# Nanobody changes against a DUF596 domain-containing protein

Target, a DUF596 domain-containing protein from Gammaproteobacteria: MHPAEFSFADRREIFFWALTRLLKEGRIKLAKHGKFLEGSVDEQVERFRQAFPKTEEEMEDGIWFFDESCPGGAVWVLEDGSLEWT

Starting nanobody (VHH): QVQLQESGGGLVQPGGSLRLSCAASGRTISGATVSWFRQAPGKEREFVATAFGYNSAAFYADSVQGRFTVSRDNAKNTVYLQMNSLKPEDTAVYYCAIDSGGFFGFGPLYWGQGTQVTVSS

Computed backbone of the complex, before any changes:
């Protein structure tokens, strides 16, 4: 990775890399309206890519993650198997 | 006001180790994304590592993968960067930044003041 600066595009790619890794490792699950998202990790990440804002302004400083268009929110899977809802 | 203070920098021989600290005040680091960056003289700021959320999954730049480890101590409101097998190329001012946009980030970044790391050849 050769970022000349830490741009919105750089932050976006780091986010998707990290999301994919966390999901594949079982460290995180995605949920919306109290229900875990269905589908494979790749399908869930692709839904996120398709819905993700194309501009930094549309992210509204992170508020977009609470918008209805966001596919899901994080539920952290702790080492003892318990869940930490956000 | 969110404030970050880096510490733990210094002069070290190649192959040596340092542990940097990033102490936060004004908000909890619990649930926040905290990242490390570095800047060498005459170069642009470079991403080093990110610690995500409560049970930090970590993401590392290729240049430090396998040598650097991030960790957090929520009780001390502090994030650490353990740097092993240091090389002259790691010489830089190291900054931490906290992302105010919740667990997934994309909020404003708040930067620390930096701590100098010098790896003498």
């Amino acid at each position: 990775m050769h970022p000349a600066e830490f741009s919105f595009a750089d932050r976006r790619e780091i986010f998707f890399w990290a999301l994919t890794r966390l999901l594949k490792e079982g460290r995180i699950k995605l949920a919306k309206h109290g229900k875990f998202l269905e589908g494979s990790v790749d399908e869930q990440v692709e839904r996120f890519r398709q819905a993700f804002p194309k501009t930094e302004e549309e992210m509204e400083d992170g508020i977009w993650f609470f918008d209805e268009s966001c596919p899901g929110g994080a539920v952290w899977v702790l080492e003892d198997g318990s869940l930490e809802w956000t | 006001q969110v404030q970050l203070q880096e510490s733990g920098g210094g002069l070290v021989q190649p192959g040596g180790s340092l542990r940097l600290s990033c102490a936060a005040s004004g908000r909890t680091i619990s649930g926040a994304t905290v990242s490390w960056f570095r800047q060498a003289p005459g170069k642009e700021r470079e991403f080093v590592a990110t610690a995500f959320g409560y049970n930090s999954a970590a993401f590392y730049a290729d240049s430090v993968q396998g040598r650097f480890t991030v960790s957090r101590d929520n009780a001390k409101n502090t994030v650490y960067l353990q740097m092993n097998s240091l090389k002259p190329e790691d010489t830089a001012v190291y900054y931490c930044a906290i992302d105010s946009g919740g667990f997934f980030g994309f909020g404003p970044l708040y930067w620390g003041q930096g701590t100098q790391v010098t790896v003498s050849s």

The site on the target is largely helical. It combines hydrophobic residues, including F6, I14, F15, W17, L22, F65 and W76, with charged ones such as R11, R21 and E84. Numbering runs sequentially along each chain and follows no antibody scheme.

All structures and effects on binding here are computed, and none has been tested experimentally. Each mutant is compared with the parent sequence, meaning the best design up to that point.

## F59T, F104V and P108H

With F59T in CDR2 and F104V and P108H in CDR3, predicted affinity decreases. The binder gives up two aromatic rings, but neither design can be placed reliably on the target, so no contacts explain the result.

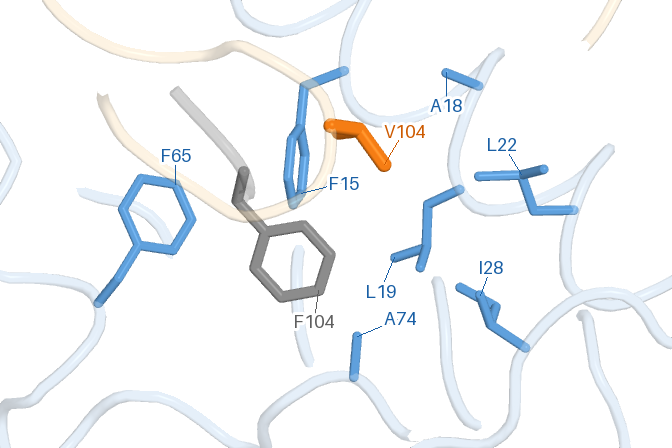
F104V near target F15, L19 and F65, with the old side chain in gray, the new one in orange and target residues in blue. Only one of the repeated predictions is pictured each time, with dashes for its possible hydrogen bonds; the text follows the consensus of the predictions, so the two can differ.

## S56D, F104P and G105L

Combining S56D, F104P and G105L leaves predicted affinity about level. An added acid in CDR2 and a presumably stiffer CDR3 still yield no well-defined complex, and the starting design remains the parent sequence.

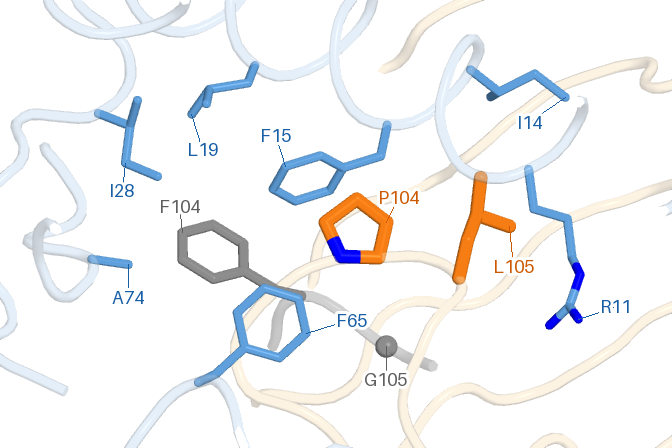
F104P and G105L near target R11, I14, F15 and F65.

## Y54F and S56A

The CDR2 changes Y54F and S56A make no appreciable difference to predicted affinity. Each removes a hydroxyl group, the binder's placement stays uncertain, and neither is kept.

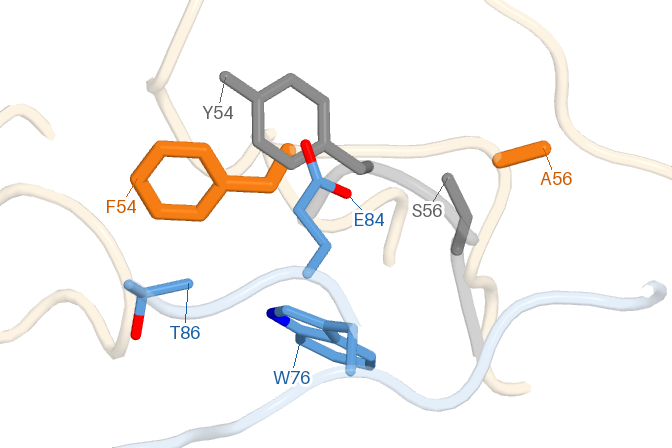
Y54F and S56A beside target W76, E84 and T86.

## Y54R and F104W

Y54R and F104W together bring a predicted gain, and the modeled binder now takes a definite position. Its R54 packs against target W76 and forms a salt bridge with E84, while its W104 lies against target F15, L22 and F65.

Arginine suits an acid next to an aromatic ring, and the broad indole of tryptophan suits a hydrophobic patch. Either change could account for the gain, and both enter the parent sequence.

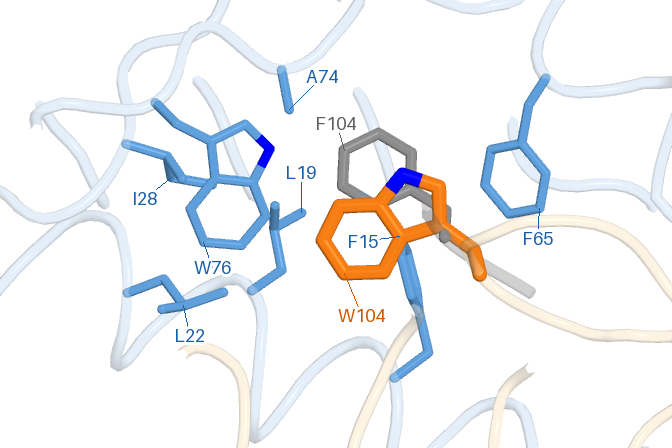
F104W among target F15, L19, L22 and F65.

## F59L, D99Q and G107K

With F59L, D99Q and G107K, predicted affinity increases. Binder L59 keeps the phenylalanine's contacts with target W17, A18 and R21 and adds L22, so a branched side chain may fit this helix better. Binder Q99 gives up a salt bridge to target R11. Binder K107 loses the glycine's backbone hydrogen bond to that arginine and only grazes it and target E56.

Elsewhere, binder F52 shifts from target A18 to W76, and binder N55 gains a hydrogen bond to target E84. The three changes cannot be credited separately, and all are carried forward.

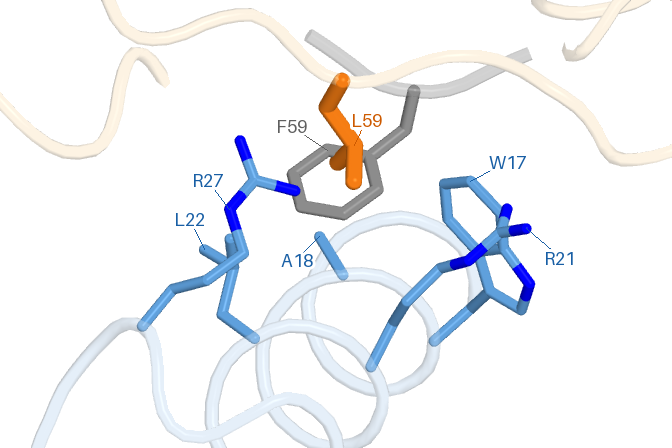
F59L against target W17, A18, R21 and L22.

## F52Y, N55K and F106G

The mutant carrying F52Y, N55K and F106G shows a large predicted loss and no longer has a reliable placement. In the parent sequence, F106 nestles among target F8, R11, R12, F15, F52, M59 and F65, and glycine has no side chain to fill that space. This is a plausible cause, although the other two changes also alter residues that touch target W76 and E84.

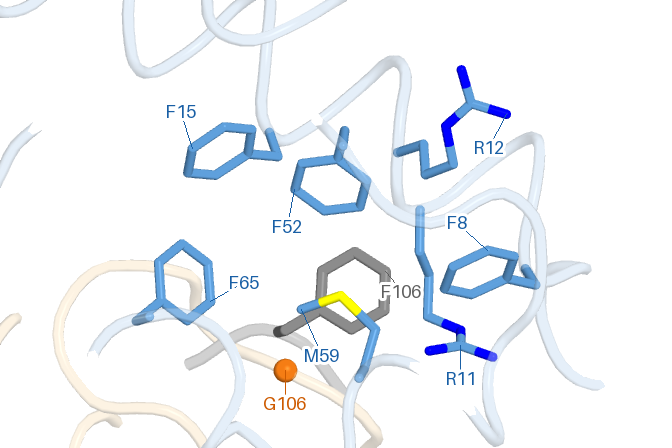
F106G amid target F8, R11, F15, M59 and F65.

## R54I, F103H and P108D

R54I, F103H and P108D decrease predicted affinity sharply, leaving the complex poorly defined. Binder R54 and P108 make only glancing contacts in the parent sequence, whereas F103 rests on target A74 and W76. The more polar histidine may suit that surface badly, but the loss of a positive charge and the addition of a negative one could also matter.

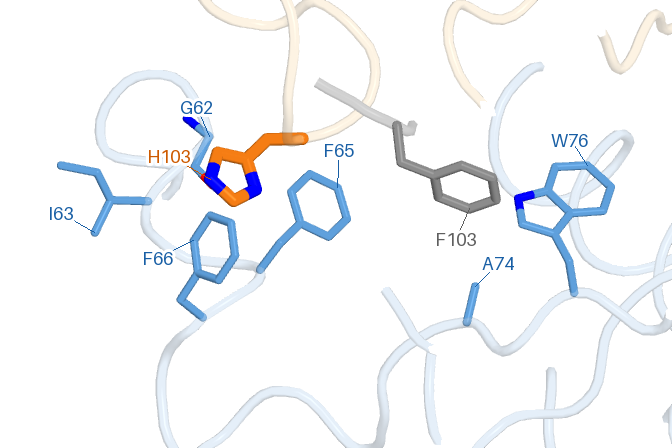
F103H near target F65, A74 and W76, with the mutant superimposed on the pose of the parent sequence.

## L59E and K107Y

Pairing L59E with K107Y gives a large predicted loss, with no dependable model of the complex. The parent's L59 covers target W17, A18, R21 and L22, while its K107 hardly reaches the target. Burying a carboxylate on that mostly nonpolar helix face is probably costly even with target R21 nearby, though the tyrosine's share is unknown.

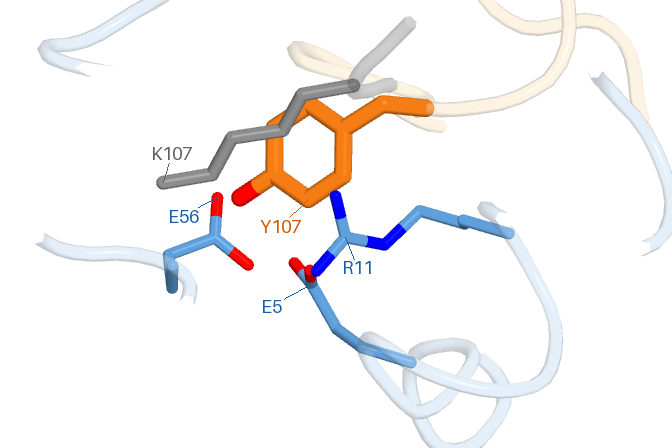
K107Y near target E5, R11 and E56, with the mutant overlaid on the pose of the parent sequence.

## F52Y, L59Y and F103T

When F52Y, L59Y and F103T are combined, predicted affinity decreases steeply and the binder's position becomes uncertain. In the parent sequence, F52 and F103 both touch target W76, and L59 lies along the helix bearing target W17. All three changes bring a hydroxyl into hydrophobic packing and alter its shape, so any of them may contribute.

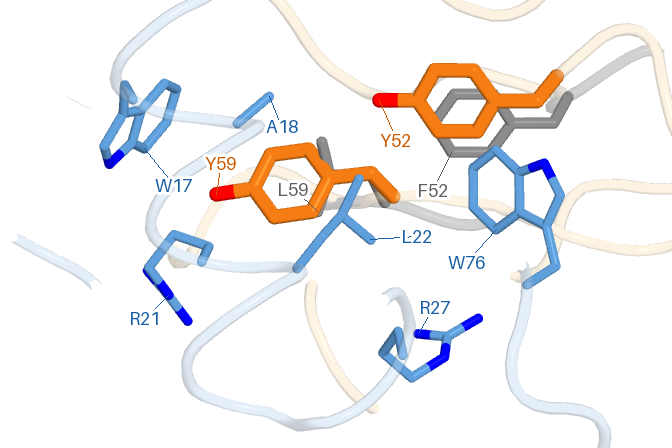
L59Y and F52Y beside target W17, R21, L22 and W76.

## F52L and L59F

F52L and L59F, which exchange two CDR2 side chains, cause a large predicted loss and leave no trustworthy placement. An earlier parent sequence forms a defined complex with F59, which casts suspicion on removing the binder's F52 ring from target W76. That change is not tested alone, however.

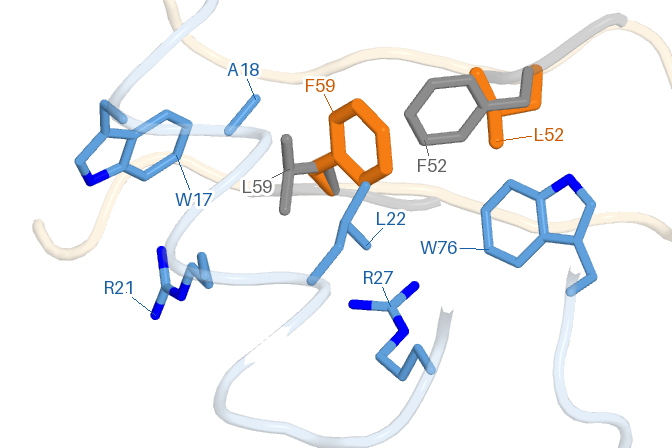
L59F and F52L near target W17, R21 and W76, with the mutant placed on the pose of the parent sequence.

## F106M

F106M alone decreases predicted affinity. Methionine still reaches target F8, R11, R12, F15 and F52 but misses M59 and F65, suggesting that a slender, flexible chain fills this pocket less well than a ring. Hydrogen bonds from binder N55 to target E84 and from the binder's Y60 backbone to target R21 also disappear. The parent sequence keeps F106.

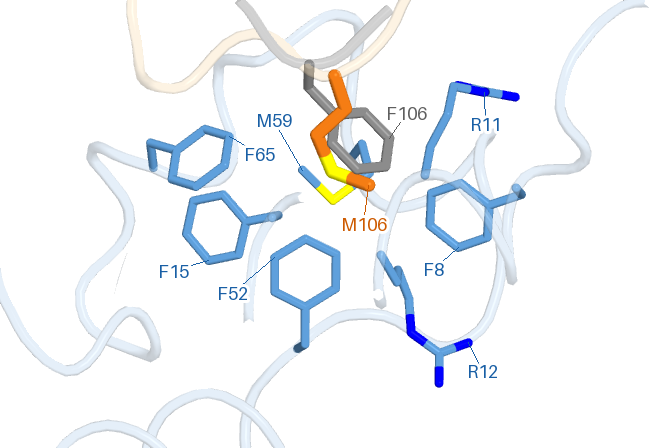
F106M among target F8, F15, M59 and F65.

## G105L

The single change G105L produces a predicted gain and joins the parent sequence. Glycine has no steady contact, and leucine only brushes target R11, F15 and A18. Binder W104 picks up target G73, while binder F106 loses its packing against target R11, R12 and F15.

These contacts do not readily explain the gain. One possibility is that replacing glycine limits the flexibility of CDR3.

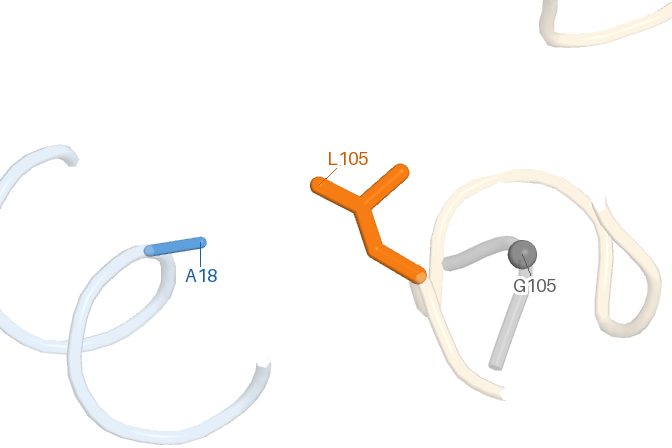
G105L next to target A18.

## L59F, W104F and F106L

With L59F, W104F and F106L, predicted affinity decreases greatly. Binder F59 touches the same residues as the leucine, but both CDR3 positions lose ground. Where W104 spans target F15, F48, F65, G73 and A74, phenylalanine reaches only F15 and A18. Binder L106 retains target F65 but loses F8 and M59. The smaller side chains probably underfill the hydrophobic patch, although their individual effects are unresolved.

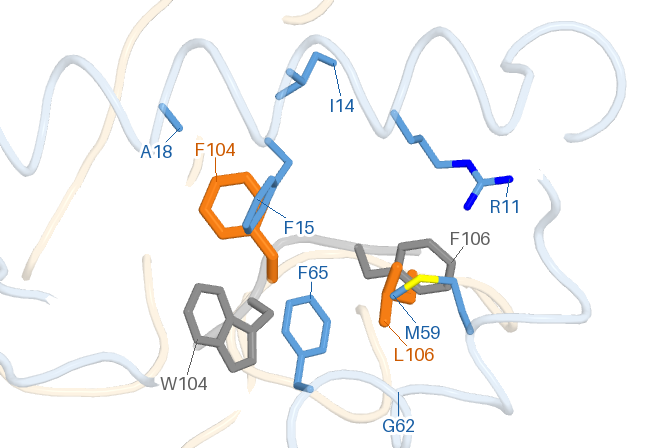
F106L and W104F near target F15, A18, M59 and F65.

## S56K, F103W and F106M

S56K, F103W and F106M add up to a predicted loss. Binder K56 gains packing and a backbone hydrogen bond with target E79, where serine has no steady contact. Binder W103 leaves the phenylalanine's contacts with target L22, I28, W76 and T86 and takes up the surface that W104 covers in the parent sequence. Binder M106 packs against target R11 alone.

Adjacent tryptophans may compete for one patch, but F106M is already unfavorable by itself in an earlier parent sequence.

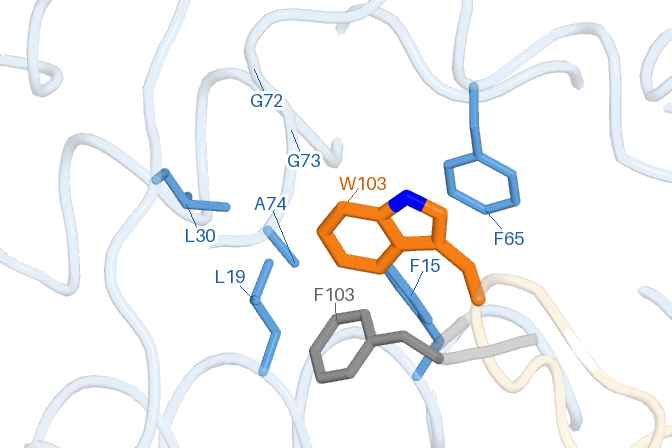
F103W among target F15, F65, G73 and A74.

## P108L

P108L results in a predicted loss. Proline lightly touches target R11, whereas leucine finds no stable partner. Binder W104 also loses target F48 and G73, and binder R45 loses a hydrogen bond to the backbone of target A4. Removing proline may disturb the loop without adding any packing in return.

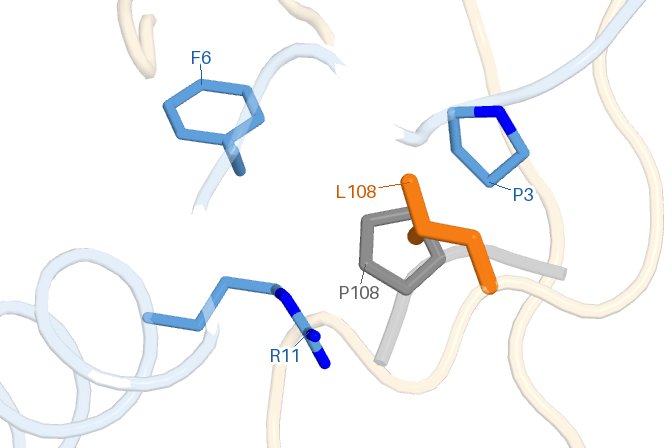
P108L near target P3, F6 and R11.

## P108W

With P108W, predicted affinity increases greatly, and the change is kept. Where proline merely skims target R11, tryptophan packs against F6, R11 and I14. Other contacts form as well: binder F37 with target I14, binder N55 with target W76, and binder W104 with target L19. The gain comes despite binder F106 losing target F65 and binder K107 losing a salt bridge to target E56.

Since leucine is unfavorable here, hydrophobicity alone seems insufficient. The larger, flat indole probably has the reach to cover both the nonpolar side chains and the arginine.

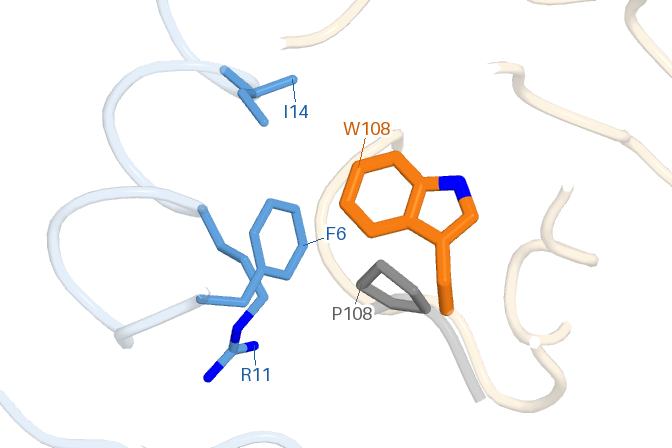
P108W against target F6, R11 and I14.

## W104F and W108P

Restoring the starting residues through W104F and W108P brings a large predicted loss. Binder W104 contacts target F15, L19, I28, L30, F65 and A74, of which phenylalanine keeps only F15. Binder P108 has no steady contact, and framework residues F37 and W111 lose target I14 and F6, respectively. Undoing P108W could explain much of the loss, so the cost of W104F remains uncertain. Neither change is kept.

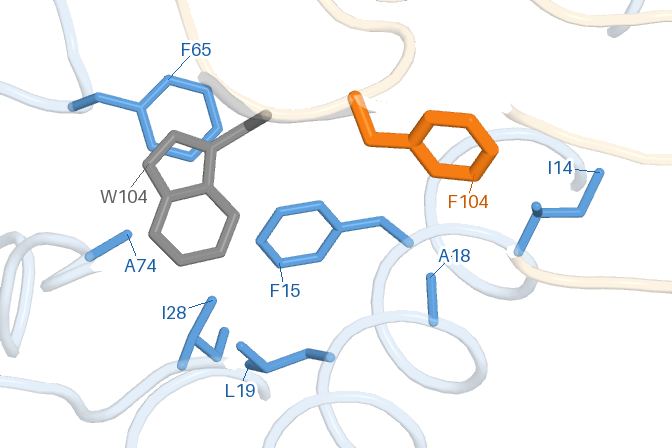
W104F among target F15, L19, I28, F65 and A74.

## The resulting design

The best design overall is the P108W mutant: QVQLQESGGGLVQPGGSLRLSCAASGRTISGATVSWFRQAPGKEREFVATAFGRNSAALYADSVQGRFTVSRDNAKNTVYLQMNSLKPEDTAVYYCAIQSGGFWLFKWLYWGQGTQVTVSS

It carries Y54R, F59L, D99Q, F104W, G105L, G107K and P108W. Its predicted affinity is far above that of the starting nanobody, and its interface is modeled with confidence.

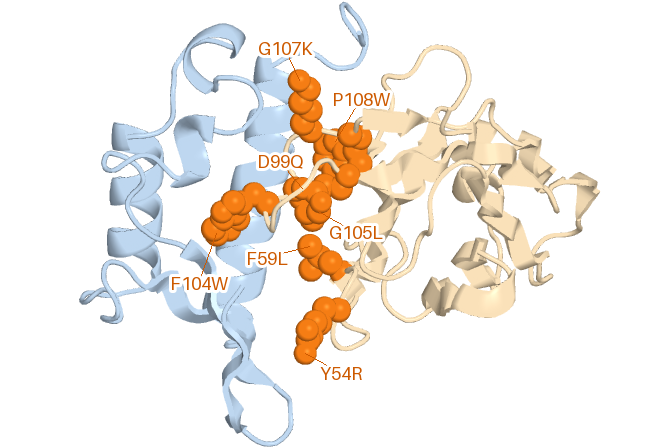
The whole final complex, with the target in pale blue, the binder in pale orange and side chains that differ from the start as orange spheres.

## What the target wants from a binder

The predictions favor a cluster of aromatic side chains in CDR3. Binder F103 covers target L22, I28 and W76, binder W104 fills the patch around target F15, L19 and F65, and binder F106 sits against target F8, R11 and M59. Binder W108 extends the interface to target F6 and I14. Single changes support tryptophan at 108, phenylalanine over methionine at 106 and leucine over glycine at 105, while the preferences at 103 and 104 are inferred from combined changes.

In CDR2, the favored arrangement has F52 against target W76, L59 along target W17, A18, R21 and L22, and R54 paired with target E84. Polar contacts complete the interface, with binder Y60, D62 and Q65 engaging target R21 and binder K107 pairing with target D61.

The predictions argue against shrinking binder residues 104, 106 or 108, and against combinations that replace F52 or put polar side chains at 59 or 103. Extra bulk is not enough in itself, as P108L and the mutant containing F103W suggest: the models favor a side chain shaped for the patch it faces.